The binder covers a broad, mixed surface of the bacterial heat shock protein HspQ. It runs from a proline-rich stretch near the target's N terminus, across a strand where nonpolar and acidic side chains lie side by side, to a loop near the C terminus.

The target sequence: MSQPERIEIPDYFPVDVPRFAPGSVVRHRRYGYRGVVVDFDLSCRADEQWYESNQSKPDRDQAWYHILVDGSEICTYAAESNLQPDGSAEPITHELVGHFFEDYADGRYTRNDEIWPGWE

The starting design, a 65-residue minibinder: QLSALLNDPLGAAFSKKENKIYIVDEKNGRVVFFDMDDPEAVAAYVLKEKPELRWLLAHLRRRAR

Folding the sequences together gives this model.
Amino acid sequence: MSQPERIEIPDYFPVDVPRFAPGSVVRHRRYGYRGVVVDFDLSCRADEQWYESNQSKPDRDQAWYHILVDGSEICTYAAESNLQPDGSAEPITHELVGHFFEDYADGRYTRNDEIWPGWE
Amino acid sequence: QLSALLNDPLGAAFSKKENKIYIVDEKNGRVVFFDMDDPEAVAAYVLKEKPELRWLLAHLRRRAR
Repeated sequence: MSQPERIEIPDYFPVDVPRFAPGSVVRHRRYGYRGVVVDFDLSCRADEQWYESNQSKPDRDQAWYHILVDGSEICTYAAESNLQPDGSAEPITHELVGHFFEDYADGRYTRNDEIWPGWE
Repeated sequence: QLSALLNDPLGAAFSKKENKIYIVDEKNGRVVFFDMDDPEAVAAYVLKEKPELRWLLAHLRRRAR
């Protein structure tokens, strides 16, 4: 098992920084639903057919999030540009929350080690 | 820029081009990095030094499948 490596950060270093970690509670800007992020992709992994059917066609080259939708059995997939933080302290009701998360505190869920199947 | 990474609410950043993850080691004023394809190296560091980043383990293991 390799040791962590060290590097000095150069003056300019392009990286991707997803806005929401798994466990974040988010709200969809267009449809208004709430949900908890269970995992993400650094770019859209949906096939072209699914993407072309998307109403808003958000940029594929941003973070896209797998979301357990509050009060439903629905799992959805949304671009970062369509999401905002949820301002409430209310937990998420979804049958899969107990499978992927082990705690809820300070408006945030703690992710366990269960692997989300996603777009695999 | 280090200051931008230090203010990142996730505490981690990703380079798709280099296939690496960067985690701020603020205690020592530096950034450590890992290969995205080595989730066990990340696990060893995160569980000891940055337990709030535990979500990285499921994410990287999914990515590695």

Every structure and binding outcome here is predicted by computation, and none is measured at the bench. Each design is built on and compared with the baseline, meaning the best design up to that point.

## Design 1

On the binder's third strand, Phe33 lies against the target's Glu5, Arg6 and Ile7 and forms a backbone hydrogen bond with Glu5. What comes of changing phenylalanine 33 to valine?

The design scores about level with the baseline and is not kept. Val33 holds no steady contact, which suggests that the ring's packing adds little here.

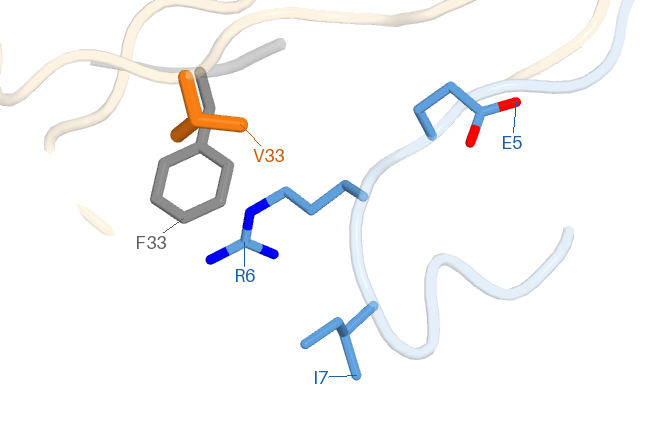
Phenylalanine 33 to valine, with the old side chain gray, the new one orange, and target residues Glu5, Arg6 and Ile7 blue. Here and below, any dashes link polar atoms that lie close in one sampled model; the discussion ignores those that don't recur across predictions.

## Design 2

Beside Phe33, binder Phe34 rests on target Pro4. Arg62, in the binder's third helix, forms salt bridges with target Asp39 and Asp41 amid further hydrogen bonds and packing. What if phenylalanine 33 to alanine, phenylalanine 34 to valine and arginine 62 to proline are combined?

Predicted affinity decreases sharply, and the binder cannot be placed reliably. Proline removes the charge and may distort the helix, though the strand substitutions could share the blame.

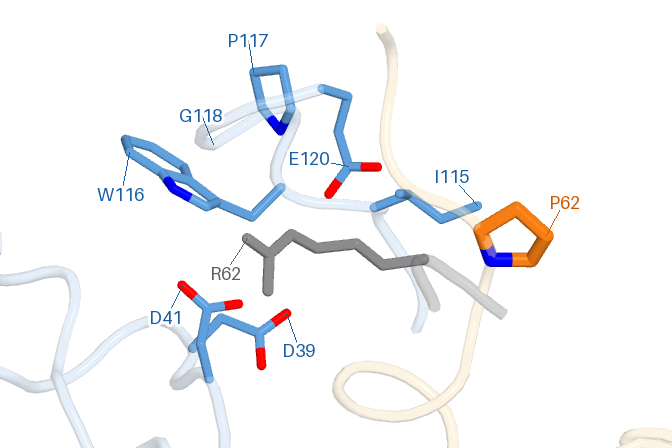
Arginine 62 to proline, overlaid on the baseline's pose near target Asp39, Asp41, Ile115 and Trp116.

## Design 3

Val24, on the binder's second strand, has no lasting contact with the target. How does valine 24 to proline fare?

It outperforms the baseline in silico and is carried forward. Pro24 also stays clear of the target. Elsewhere, binder Lys16 gains hydrogen bonds to target Asp16 and Leu42, while binder Trp55 and Arg62 lose some contacts. The benefit is probably indirect, perhaps a shift in how the binder sits.

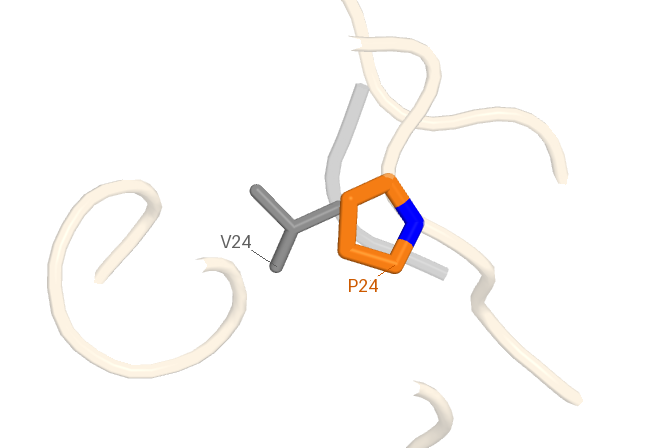
Valine 24 to proline, with no target residue near enough to draw.

## Design 4

Among the binder's loop residues, Lys16 hydrogen-bonds to target Asp16 and Leu42 and pairs with Asp61, Glu18 leans on target Phe13, and Asp38 hydrogen-bonds to target Ser2. What follows from lysine 16 to valine, glutamate 18 to isoleucine and aspartate 38 to tyrosine?

The design scores far below the baseline and yields no trustworthy pose. Trading charged loop residues for more hydrophobic ones likely sacrifices polar contacts, but their separate effects are unresolved.

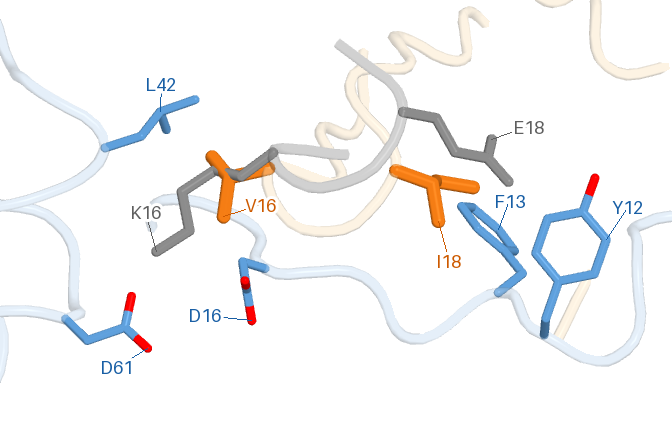
Lysine 16 to valine and glutamate 18 to isoleucine, with target Phe13, Asp16, Leu42 and Asp61.

## Design 5

Binder Lys16 engages the target's Asp16, Leu42 and Asp61. What does lysine 16 to serine do alone?

Predicted affinity decreases. Ser16 only grazes Asp16 and Leu42, and the hydrogen bonds and salt bridge disappear. Lysine's length and positive charge both appear to suit this acidic patch.

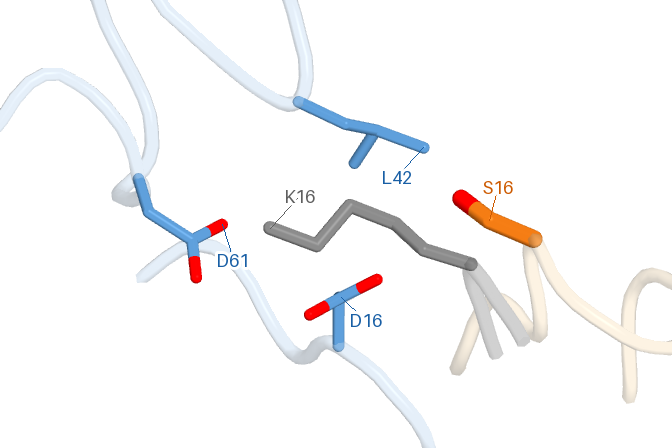
Lysine 16 to serine, beside target Asp16, Leu42 and Asp61.

## Design 6

Asp8, in a binder loop, sits against target Val17. Where does aspartate 8 to serine rank?

It is superior by the score and becomes the baseline. Ser8 hardly reaches Val17, and binder Ala58 picks up contact with target Ile115. Removing a negative charge next to a nonpolar side chain, on a generally acidic target, may be what helps.

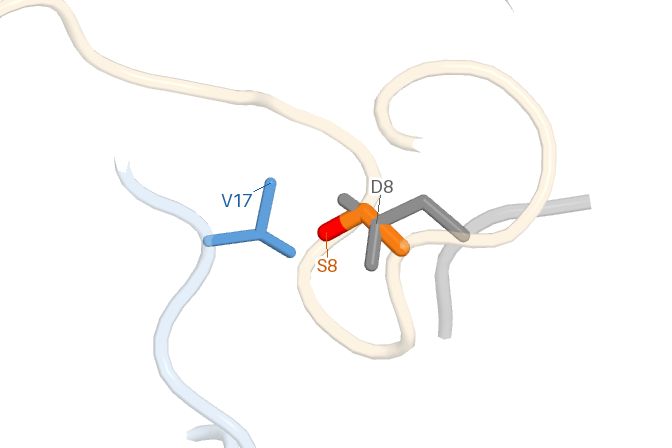
Aspartate 8 to serine, next to target Val17.

## Design 7

In the binder's third helix, Arg54 makes a salt bridge with target Glu102. What is the effect of arginine 54 to threonine?

The design underperforms the baseline in silico. Thr54 touches target Asp113, but a short, neutral side chain presumably cannot make up for the lost charge pair.

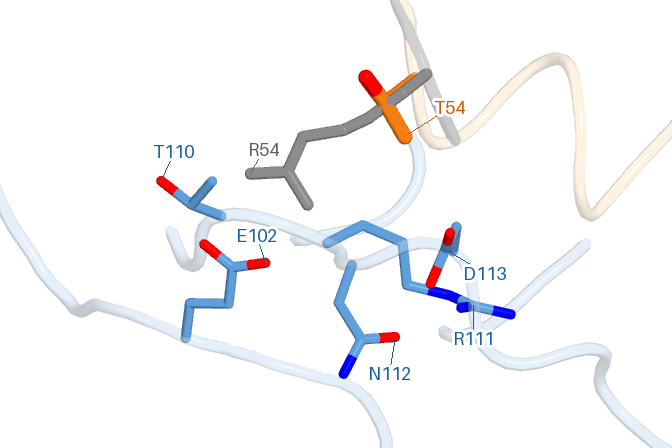
Arginine 54 to threonine, among target Glu102, Asn112 and Asp113.

## Design 8

The binder's loop residue Leu10 nestles against target Pro18, Ala21 and Phe40. Its Lys16 pairs with target Asp61, and its third-strand Arg30 lies along target Arg6. How do leucine 10 to methionine, lysine 16 to serine and arginine 30 to lysine fare together?

The design is far inferior by the score. Met10 and Lys30 keep their predecessors' partners, while Ser16 again loses the polar contacts. Design 5 makes serine a likely contributor, but the contacts do not explain the larger drop.

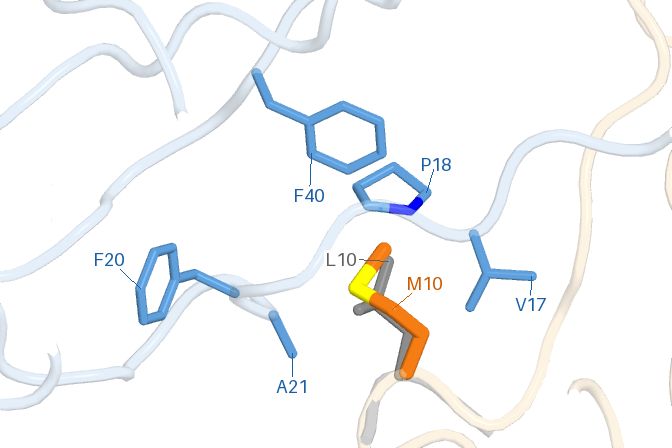
Leucine 10 to methionine, with target Pro18, Ala21 and Phe40.

## Design 9

Binder Leu10 meets target Pro18, Ala21 and Phe40, and binder Phe33 meets target Glu5 and Ile7. Leu57, in the binder's third helix, has no regular partner. What results from leucine 10 to isoleucine, phenylalanine 33 to valine and leucine 57 to isoleucine?

Predicted affinity increases, and all three substitutions enter the baseline. Ile10 trades target Phe40 for Phe20, Val33 touches Ile7 and forms a backbone hydrogen bond with Glu5, and Ile57 brushes target Asp113. Binder Arg54 also gains a salt bridge to Asp113. The beta-branched side chains may fit more snugly together, but none earns individual credit, and Val33 alone is neutral in Design 1.

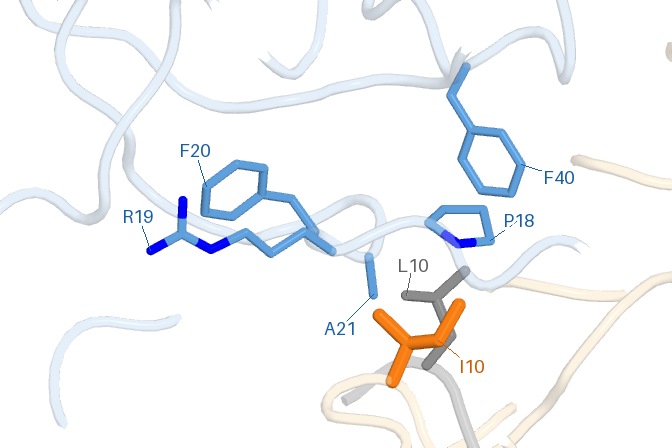
Leucine 10 to isoleucine, with target Pro18, Phe20, Ala21 and Phe40.

## Design 10

The binder's C-terminal residue, Arg65, lies against target Ile115. What happens with arginine 65 to proline?

The design scores below the baseline. Pro65 keeps no steady hold on the target, probably because its compact ring lacks arginine's reach.

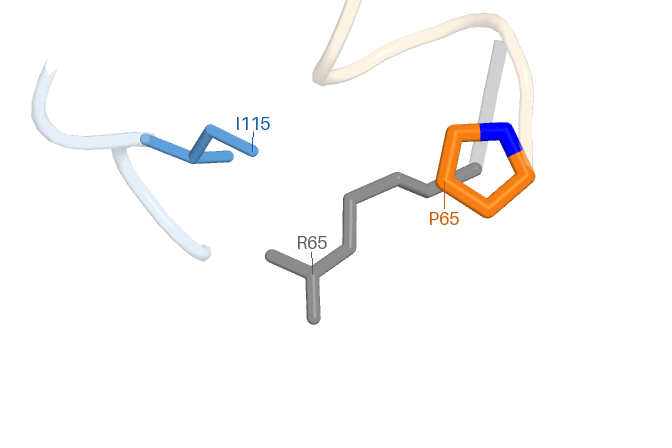
Arginine 65 to proline, near target Ile115.

## Design 11

On the binder's third strand, Phe34 covers target Pro4 and Asp35 has no stable contact, while the terminal Arg65 touches target Ile115. How does a design with phenylalanine 34 to methionine, aspartate 35 to glutamate and arginine 65 to lysine compare?

It is inferior by the score. Lys65 still reaches Ile115, but neither Met34 nor Glu35 engages the target. Aromatic rings stack well on proline, so losing Phe34 is a plausible cause, although it is not tested alone.

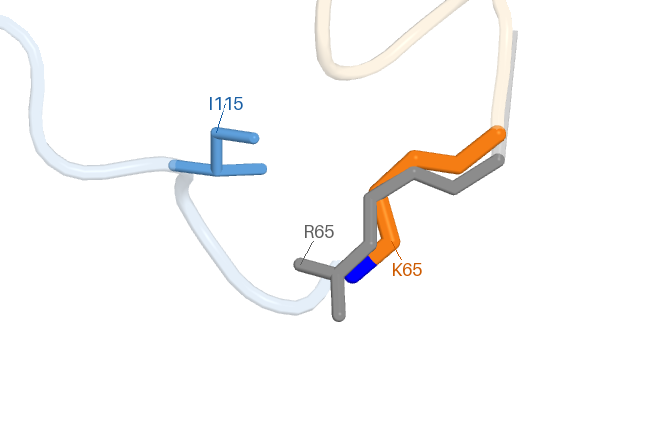
Arginine 65 to lysine, near target Ile115.

## Design 12

The binder's strand residue Val32 skims target Glu5, its loop residue Met36 rests on target Leu42, and its Arg62 bridges target Asp39 and Asp41. What comes of valine 32 to leucine, methionine 36 to valine and arginine 62 to glutamate?

Predicted affinity decreases steeply. Leu32 remains peripheral and Val36 lets go of Leu42. Glu62 finds target Arg45, Ile115 and Pro117, but loses the aspartate bridges and arginine's hydrogen bonds. Reversing the charge beside these acids is the likeliest cause, though not an isolated one.

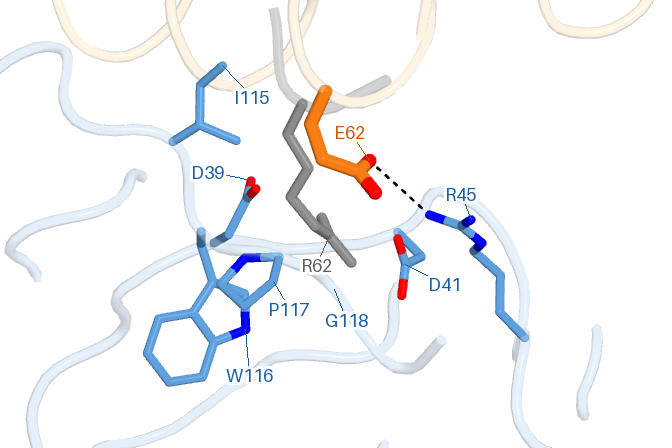
Arginine 62 to glutamate, among target Asp39, Asp41, Arg45 and Ile115.

## Design 13

Ser15, on the binder's first strand, lightly touches target Pro14 and Asp16. Binder Val33 engages target Glu5 and Ile7, and binder Arg65 meets target Ile115. What if serine 15 to valine, valine 33 to phenylalanine and arginine 65 to tyrosine arrive together?

The design underperforms in silico by a wide margin. Val15 gains target Phe13, but Phe33 and Tyr65 make only glancing contacts, and the backbone bond to Glu5 goes. The binder also loses packing on target Ile9 and Val15, suggesting that the added bulk unseats its strands.

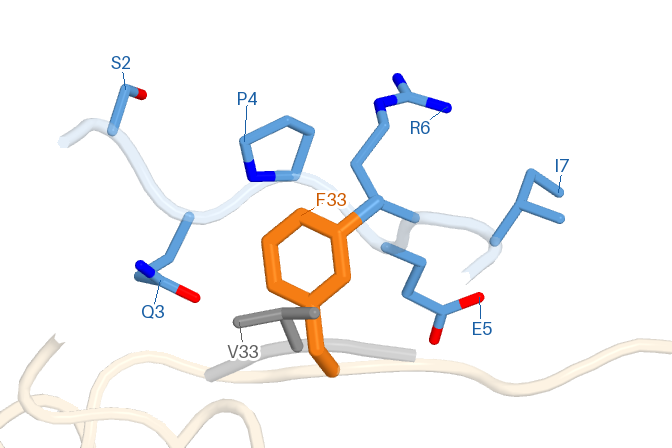
Valine 33 to phenylalanine, along target Pro4, Glu5 and Ile7.

## Design 14

Asp38, in a binder loop, just reaches target Met1 and Ser2. What does aspartate 38 to glutamate do?

Predicted affinity is essentially unchanged, and the baseline stands. Glu38 has no consistent partner, as might be expected at the rim of the interface.

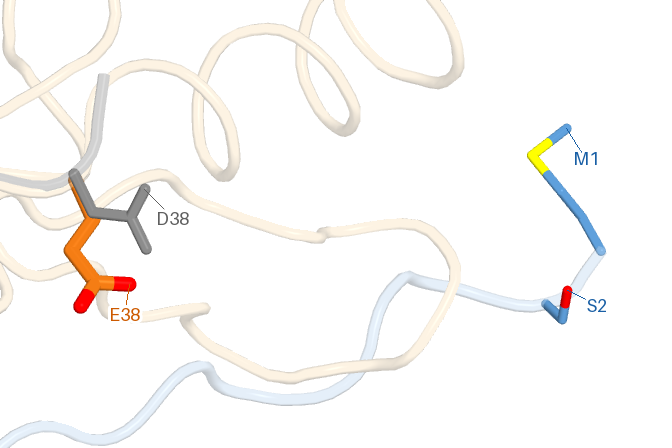
Aspartate 38 to glutamate, near target Met1 and Ser2.

## Design 15

The binder's loop residue Pro9 touches target Arg19, while its strand residues Val31 and Val33 meet target Ile9 and Ile7, respectively. How do proline 9 to aspartate, valine 31 to tryptophan and valine 33 to isoleucine fare?

They score on a par with the baseline and are not carried forward. Asp9 forms a salt bridge with target Arg108, and Trp31 and Ile33 preserve the strand's contacts. Either these positions are tolerant or gains and losses cancel. A new salt bridge need not raise predicted affinity.

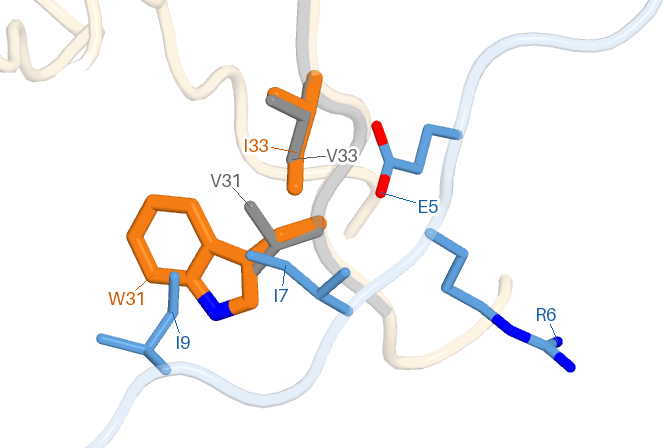
Valine 31 to tryptophan and valine 33 to isoleucine, with target Glu5, Arg6, Ile7 and Ile9.

## Design 16

Binder Arg30 grazes target Arg6. In the binder's third helix, Arg54 bridges target Glu102 and Asp113, and Ala58 sits against Asp113. What follows from arginine 30 to leucine, arginine 54 to phenylalanine and alanine 58 to asparagine?

The design scores far below the baseline, with no dependable placement on the target. Losing Arg54's charge probably contributes, in line with Design 7, and asparagine may crowd a spot where alanine fits.

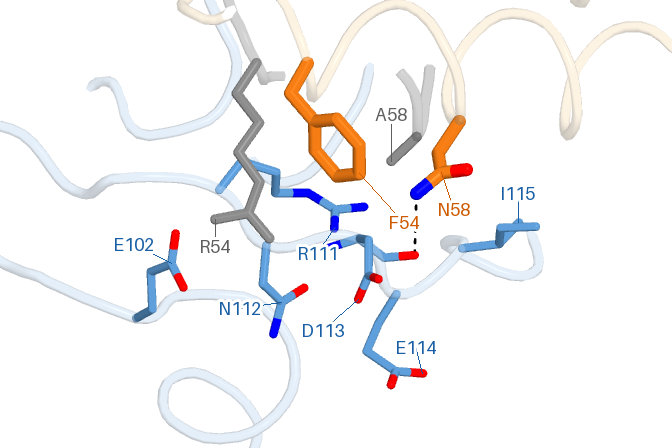
Alanine 58 to asparagine and arginine 54 to phenylalanine, with target Glu102, Asn112, Asp113 and Ile115.

## Design 17

Binder Ile10 fits against target Pro18, Phe20 and Ala21. Where does isoleucine 10 to proline rank?

It underperforms the baseline in silico. Pro10 retains Pro18 and Ala21 but misses Phe20, and the binder's neighboring Pro9 loses target Arg19. Proline may fill this nonpolar patch less fully or constrain the loop awkwardly.

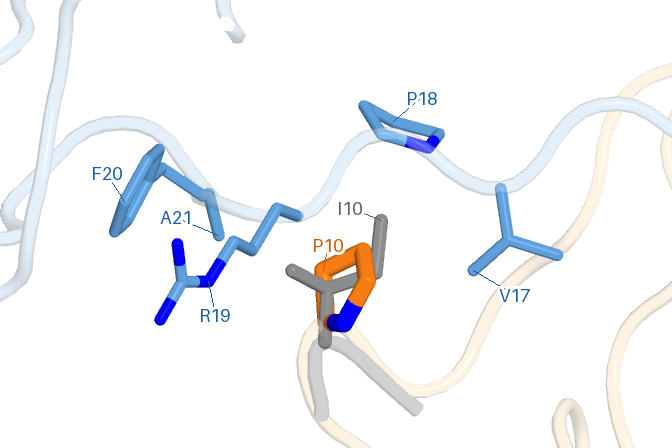
Isoleucine 10 to proline, with target Pro18, Arg19, Phe20 and Ala21.

## Design 18

Val32, on the binder's third strand, makes faint contact with target Glu5. What is the effect of valine 32 to lysine?

The design roughly ties the baseline, which is retained. Lys32 forms no lasting contact, even with that glutamate, so this side chain seems to contribute little to the interface.

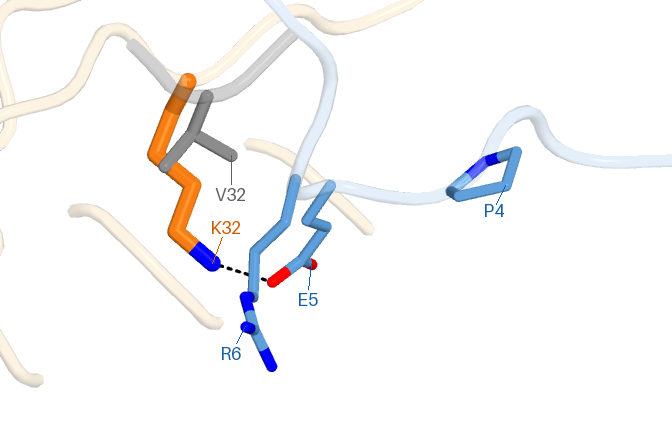
Valine 32 to lysine, near target Pro4, Glu5 and Arg6.

## What the predictions favor

Design 9 ranks best overall, scoring far above the start with a confidently predicted interface. It carries aspartate 8 to serine, leucine 10 to isoleucine, valine 24 to proline, phenylalanine 33 to valine and leucine 57 to isoleucine.

Its sequence: QLSALLNSPIGAAFSKKENKIYIPDEKNGRVVVFDMDDPEAVAAYVLKEKPELRWLIAHLRRRAR

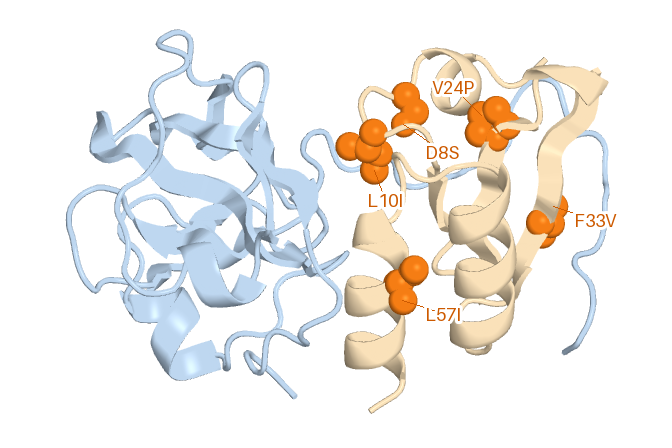
The whole final complex, with the target pale blue, the binder pale orange, and side chains that differ from the start as orange spheres.

The predictions favor long, positive binder side chains facing the target's acids: Lys16 at Asp61, Arg54 at Glu102 and Asp113, and Arg62 at Asp39 and Asp41. Single substitutions support the first two, while the case for Arg62 rests on its contacts and on combined substitutions.

They also favor close nonpolar packing, with binder Ile10 on the patch around target Phe20, binder Phe34 on target Pro4, and the long side chain of binder Arg65 on target Ile115. The binder's aromatic Phe14 and Trp55 both cover target Phe40 and its surroundings, though neither is varied. Binder Ser8 and Pro24 each raise predicted affinity with little or no direct contact, and positions 32 and 38 tolerate the substitutions tried.

By these predictions, a binder should avoid removing or reversing the positive charges at 16, 54 and 62, placing proline at 10 or 65, and combining bulkier residues at 15 and 33 with tyrosine at 65.